The site on RsmD, a bacterial 16S rRNA methyltransferase, poses a problem of mixed chemistry. Proline and aromatic rings lie beside glycine-containing loops with exposed backbone, and both acidic and basic side chains surround them. A partner has to cover the nonpolar surface while accommodating the polar groups around it.

The target sequence is: MRIIAGTGKGRRLAPVKGRGIRPTQDRIREAVFNILEPYGPFYRVADLFAGSGALGLEAVSRWGGEAVLVDRSPEAVRGLKENINRLGFGERCRVIRRDLARGLGFLAEQGSSFDLIFLDPPYGRGWCEKIVPPLLTLPLLSREGVLVLEHDLEEPVPEQVGEWSVADRRRYGRTRVSFYHFRKGS

The starting minibinder, 69 residues long, is: MDLREYGAGLPSPELVEELERRLRGAKTREEAREIIRVLLQSPAFRSKRERREAFRRLRRVYWAWLRRR

Co-folded model of the target and the binder:
């Protein structure tokens, strides 16, 4: 797994333990960032369920902004800190060890709202229905921001939360990526 | 004109006003995005908070610009 573009291009990311075959991870990430490109640059990014940090760190590499990277796993947190150090992103990135089942209020305490939020929860655990509504209801994502949700093809997701809705949806094998935008109104 | 050289040495409030004006008049998406990149790379900001606020201001203009296209 490597950073694809920007100041960190070509740099390897530490692997996350217990991950199986990921032959298309770089390709999915490349496709996601191609879709985001006309709406960017993005400056303040959150990477929830960050794992290796591939999404949040790619955004920092491409656009030179800031990232808050969240994972509950001690192993993932160690790997995130190592990757941030290898990339030289120490002043741009903050790692938070937190179980998102305990709520999202801590994200509001990180300062101003985010322009881009990546959400890649474990499949088949009901995370999409649990996390997406409060994420889009709390003042976490700016009205000009985007939520990128990676989920299992068959897992239901909220189609609309207030004025936020799925504006674009792409399929990559068993993975679906849903992009939420703030609606222009009715 | 090279936007990276334009605005060099301007104080951040004047730079932001100039970049916003140029963004409102941008003809292409590439031009509009380059204006935002100039903001992000500028050394004129004294804090992360100041840069975040300036970026938010320009991003609102850019998002409106996209919706009109």
């Amino acid at each position: 797994m490597r950073i694809i573009a920007g100041t960190g291009k070509g740099r390897r990311l530490a692997p996350v333990k217990g991950r199986g075959i990921r032959p298309t991870q770089d390709r999915i990430r490349e496709a996601v960032f191609n879709i985001l490109e006309p709406y960017g640059p993005f400056y303040r990014v959150a990477d929830l369920f960050a794992g290796s940090g591939a999404l949040g760190l790619e955004a920092v590499s491409r656009w030179g902004g800031e990232a808050v990277l969240v994972d509950r796993s001690p192993e993932a947190v160690r790997g995130l800190k190592e990757n941030i150090n290898r990339l030289g992103f120490g002043e741009r990135c903050r790692v938070i060890r937190r179980d998102l089942a305990r709520g999202l209020g801590f994200l509001a305490e990180q300062g101003s709202s985010f322009d881009l939020i990546f959400l890649d929860p474990p499949y088949g655990r009901g995370w999409c229905e649990k996390i997406v509504p409060p994420l889009l209801t709390l003042p976490l994502l700016s009205r000009e921001g985007v939520l990128v949700l990676e989920h299992d093809l068959e897992e239901p997701v909220p189609e609309q939360v207030g004025e936020w809705s799925v504006a674009d949806r792409r399929r990559y094998g068993r993975t679906r990526v849903s992009f939420y935008h703030f609606r222009k109104g009715s | 004109m090279d936007l990276r050289e334009y605005g060099a040495g301007l104080p951040s409030p004047e730079l932001v006003e100039e970049l916003e004006r140029r963004l409102r008049g941008a003809k292409t998406r590439e031009e509009a995005r380059e204006i935002i990149r100039v903001l992000l790379q500028s050394p004129a900001f004294r804090s992360k908070r100041e840069r975040r606020e300036a970026f938010r201001r320009l991003r609102r203009v850019y998002w409106a610009w996209l919706r009109r296209r």

All structures and affinity outcomes here are computed, and none has been tested by experiment. The binder faces the site with its third and fourth helices. Each round makes replacements in the best binder so far, the parent sequence, and is judged against it.

The first round is Arg33Gln/Leu40Lys/Tyr62Gly. In the parent, Arg33 forms a salt bridge with target Glu37, Leu40 rests on target Pro41 and Tyr43, and Tyr62 hydrogen-bonds to the backbone of target Pro38. The combination is expected to reduce affinity sharply, and no reliable binding mode emerges. Losing an ion pair, charging a nonpolar contact and putting glycine in a helix could each be responsible.

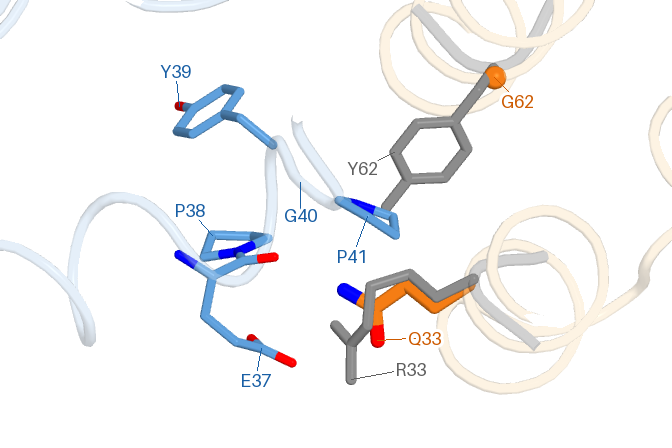
Arg33Gln and Tyr62Gly laid onto the parent pose near target Glu37 to Pro41, with old side chains gray, new ones orange and target residues blue. Throughout, dashed lines are the polar contacts of just the one model drawn; the discussion ignores those that don't recur across predictions.

Next, Arg33His alone alters the binder's salt bridge to target Glu37. A large gain in affinity is expected, and this becomes the parent. The histidine hydrogen-bonds to target Glu37 and the Gly40 backbone, and packs along target Glu37, Pro38, Gly40 and Pro41. A compact ring that offers both polar atoms and a packing face probably suits this turn better than a long, flexible cation.

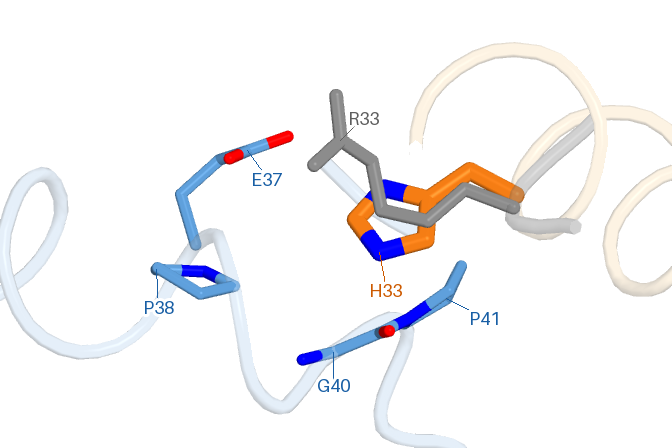
Arg33His with target Glu37, Pro38, Gly40 and Pro41.

Leu66Tyr enlarges a helix 4 residue that lies against target Tyr39. It is expected to reduce affinity substantially. The tyrosine sits on target Glu37 and Pro38 instead, and the binder shifts. Although binder Arg37 picks up target Thr7 and Arg62, binder His33 loses its hold on target Pro38 and Gly40, which may account for the cost.

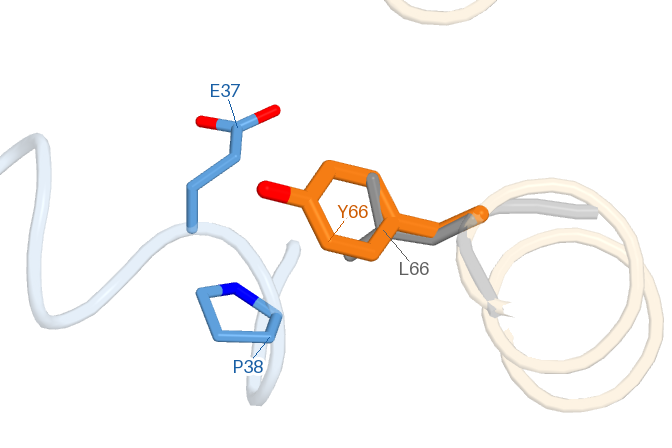
Leu66Tyr by target Glu37 and Pro38, with the old binder laid onto the new pose.

In Arg29Phe/Phe55Leu, the outgoing arginine pairs with target Glu37 and touches Pro38, while the phenylalanine contacts target Phe42, Tyr43 and Asp115. Much weaker binding is expected, and the complex cannot be modelled with confidence. The pair removes a salt bridge and shrinks a central aromatic contact, so the blame cannot be assigned.

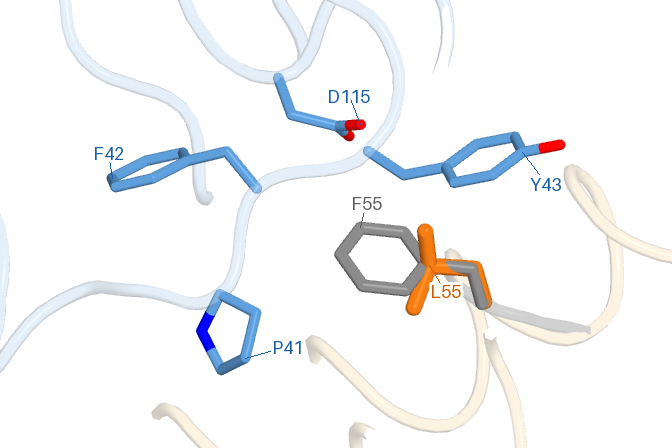
Phe55Leu laid onto the parent pose near target Pro41, Phe42, Tyr43 and Asp115.

Arg52Glu reverses a binder charge that pairs with target Glu66, sits close to the like charge of target Arg44, and packs on target Tyr43 and Ser112. Expected affinity drops steeply. The glutamate keeps Tyr43 and hydrogen-bonds to Ser112, while binder Lys48 takes over the bridge to target Glu66. The pose moves, however, and binder His33 again leaves target Pro38 and Gly40, perhaps outweighing the local gains.

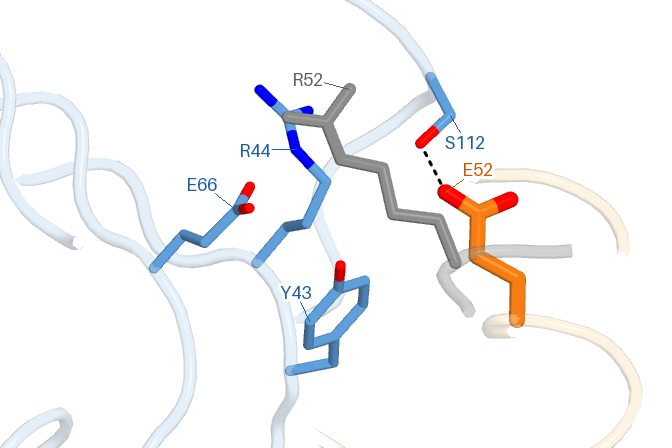
Arg52Glu among target Tyr43, Arg44, Glu66 and Ser112.

Arg59Ile replaces a side chain that hydrogen-bonds to the backbone of target Tyr39, Pro41 and Glu144 and leans on target Phe42. This is expected to reduce affinity greatly, leaving no dependable pose. Isoleucine has neither the reach nor the donors to serve those backbone groups, the likely source of the loss.

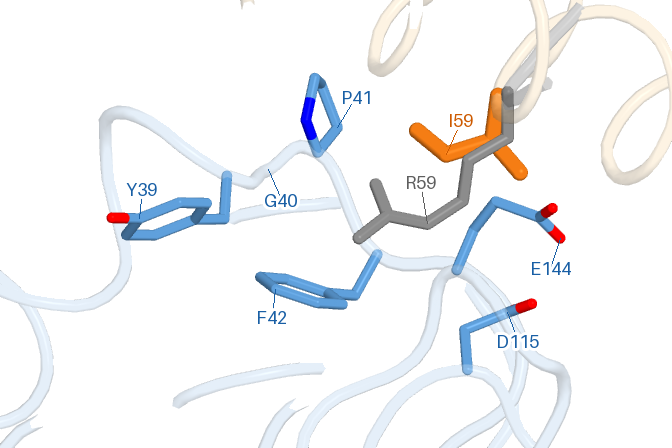
Arg59Ile laid onto the parent pose near target Tyr39 to Phe42, Asp115 and Glu144.

Arg29Tyr changes only the binder arginine that contacts target Glu37 and Pro38. The expected result is a severe loss of affinity, again without a trustworthy pose. Both variants with an aromatic ring here fare badly, suggesting that ring bulk, loss of the salt bridge, or both are costly in this parent.

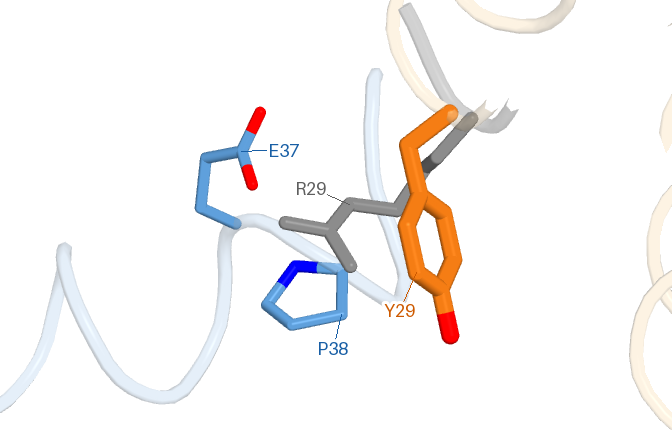
Arg29Tyr laid onto the parent pose beside target Glu37 and Pro38.

Arg52Glu/Arg59Lys/Leu66Tyr changes three helix 4 residues, which respectively bridge to target Glu66, bond to the target backbone around Pro41, and touch target Tyr39. Together they are expected to enhance affinity, and all three enter the parent. In a shifted pose, Glu52 bonds to target Ser112, Lys59 packs on target Gly40 and Pro41 while keeping the Pro41 backbone bond, and Tyr66 covers target Glu37 and Pro38. Binder His33 gives up target Pro38 and Gly40 but now packs against and hydrogen-bonds to target Trp63. Two of these replacements were unfavorable alone, so the set probably supports the new pose cooperatively. Lys59 is not tested separately and cannot take the credit.

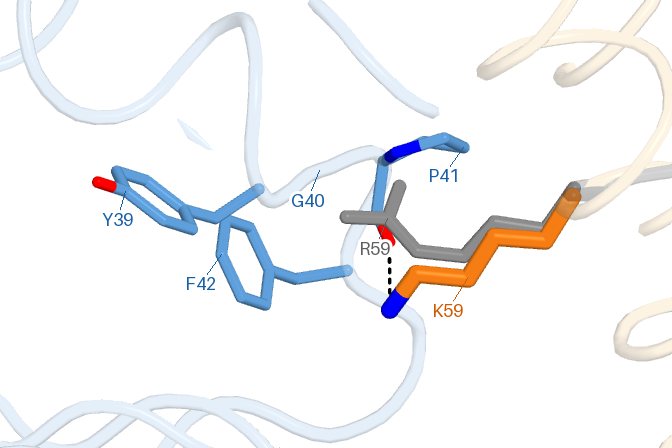
Arg59Lys by target Tyr39, Gly40, Pro41 and Phe42, with the old binder laid onto the new pose.

Then comes Glu30Val/Leu40Ala/Phe55Tyr. Binder Glu30 only grazes target Gly6, Leu40 packs on target Tyr43 and Gly64, and Phe55 covers target Pro41 to Tyr43. The trio is expected to reduce affinity considerably. Val30 makes no lasting contact, Ala40 keeps its neighbors, and Tyr55 adds backbone hydrogen bonds. Elsewhere, the bonds from binder His33 to target Trp63 and from binder Gln41 to target Gly64 disappear. The smaller alanine or the added hydroxyl may unsettle the fit.

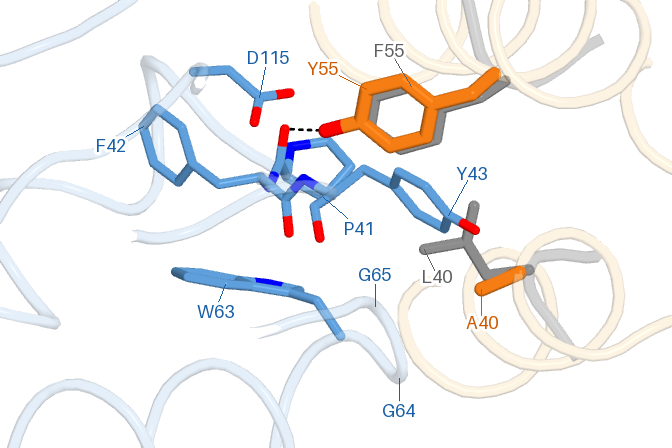
Phe55Tyr and Leu40Ala with target Pro41 to Tyr43, Trp63 to Gly65, and Asp115.

Gln41Glu alters a binder amide that hydrogen-bonds to the backbone of target Gly64 and touches target Arg92. Affinity is expected to fall heavily, and no confident complex is obtained. Despite the nearby arginine, a carboxylate cannot donate to a backbone carbonyl, so the amide's donor is probably what matters.

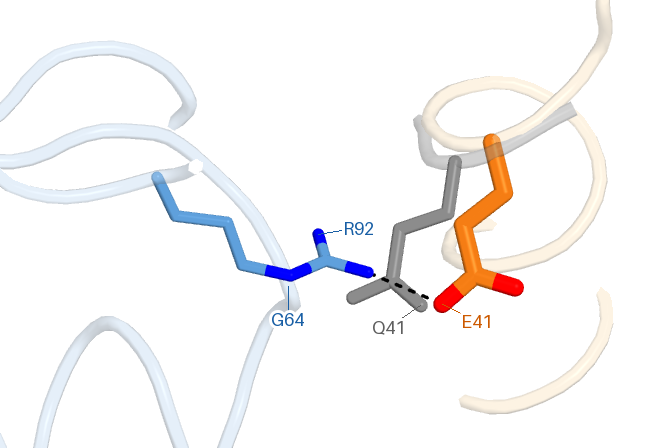
Gln41Glu near target Gly64 and Arg92.

Ile36Val/Lys48Arg makes two conservative changes, where the isoleucine rests on target Pro41 and the lysine pairs with target Glu66 near Arg44. The pair is expected to enhance affinity and is carried forward. Val36 now contacts target Trp63 as well as Pro41, and Arg48 retains the same charged neighbors. A snugger nonpolar fit or a better ion pair could explain the gain, but the two are not separated.

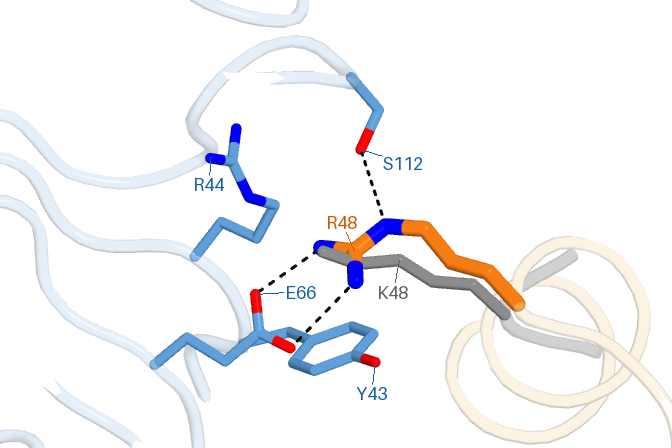
Lys48Arg among target Tyr43, Arg44, Glu66 and Ser112.

Ala64Glu concerns a helix 4 position with no persistent target contact. Expected affinity is essentially unchanged, and the parent stays. The glutamate also finds no partner, consistent with a position outside the interface.

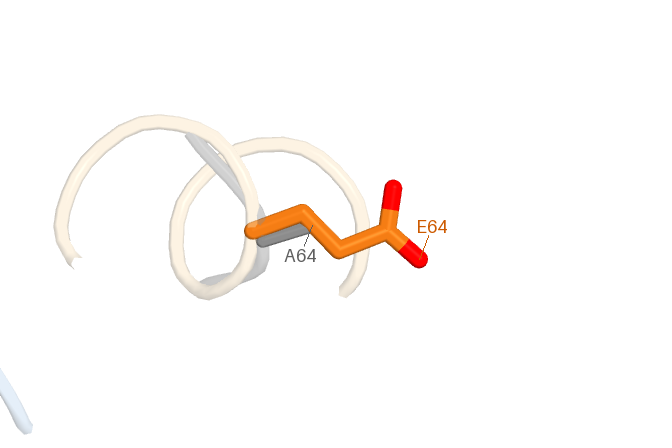
Ala64Glu, with no target residue close enough to be drawn.

Tyr66Glu exchanges the binder ring lying over target Glu37 and Pro38 for an acid. This one is expected to reduce affinity. The packing is gone and the new carboxylate sits near target Glu37, so repulsion probably adds to the loss of covered surface.

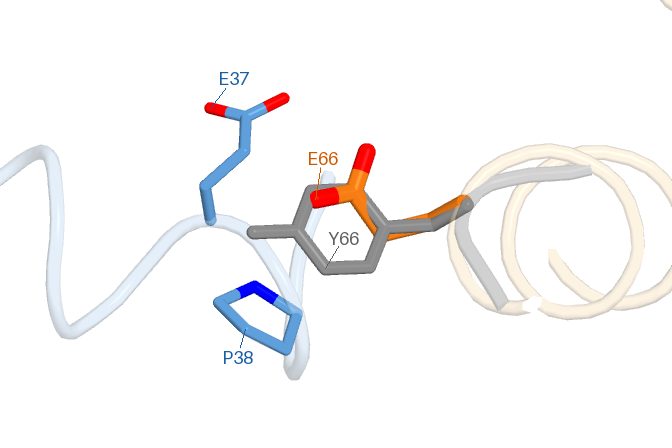
Tyr66Glu beside target Glu37 and Pro38.

Leu40Lys, now on its own, replaces the binder leucine against target Tyr43 and Gly64. It is expected to weaken binding drastically, and the pose becomes uncertain. Burying a charge at this contact is the likely penalty. It may also have contributed in the first round, although the parent differed then.

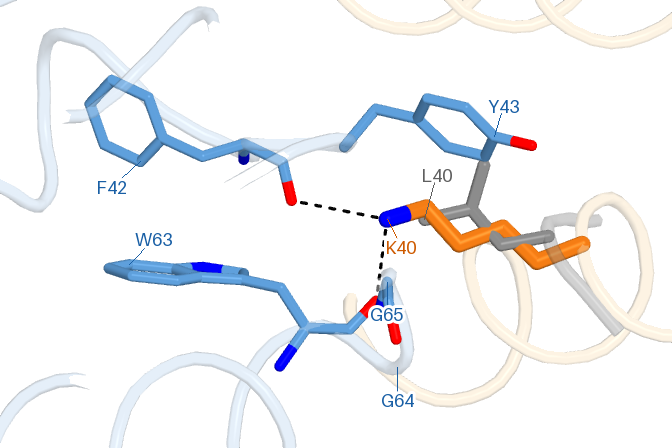
Leu40Lys near target Phe42, Tyr43 and Trp63 to Gly65.

In Arg29Leu/Ile35Leu/Trp63Gln, binder Arg29 bonds to target Asn34, touches Glu37 and lies near the like charge of target Arg62. Binder Ile35 has no stable contact, and binder Trp63 bonds to the target Gly40 backbone. Little change in affinity is expected, so the parent is kept. Leu29 still touches target Glu37, Leu35 stays clear, and Gln63 bonds to the backbone of target Tyr39 and Gly40. Position 29 may be more forgiving now that it forms no salt bridge, though offsetting effects are possible.

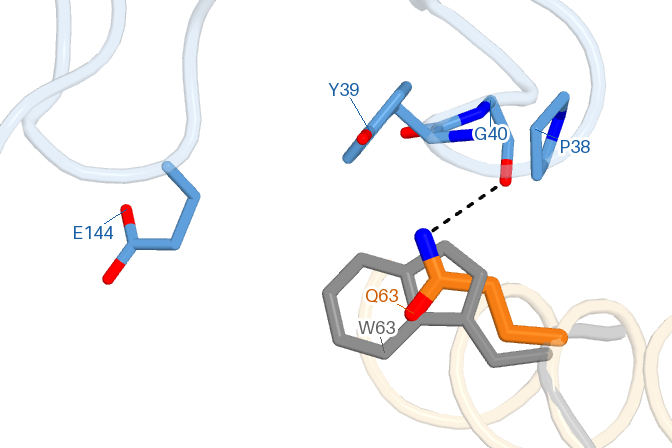
Trp63Gln with target Pro38, Tyr39, Gly40 and Glu144.

The best design carries Arg33His/Ile36Val/Lys48Arg/Arg52Glu/Arg59Lys/Leu66Tyr. Its interface is modelled with confidence, and its expected affinity is far above that of the start.

Its sequence is: MDLREYGAGLPSPELVEELERRLRGAKTREEAHEIVRVLLQSPAFRSRREREEAFRRLKRVYWAWYRRR

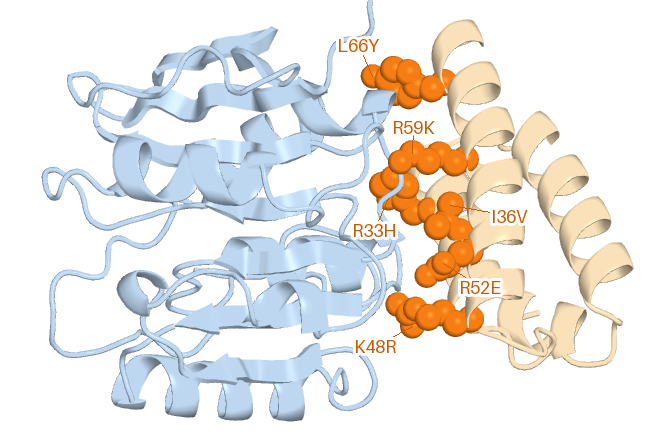
The final complex, with the target pale blue, the binder pale orange and side chains that differ from the start shown as orange spheres.

The predictions favor a binder that covers target Pro41 to Tyr43 and Trp63 with nonpolar side chains, here Val36, Leu40 and Phe55, and surrounds them with hydrogen bonds. They favor histidine at binder position 33, between target Glu37 and Trp63, a neutral amide at 41 for the target Gly64 backbone, and a long donor at 59 for the target Pro41 backbone. A cation at binder position 48 serves target Glu66. Binder Glu52 and Tyr66 are favored only in combination, alongside Lys59, while binder positions 35 and 64 appear permissive. The changes to avoid in the binder are lysine at 40, an acid at 41 or 66, isoleucine at 59 and, at least in the earlier pose, an aromatic ring at 29.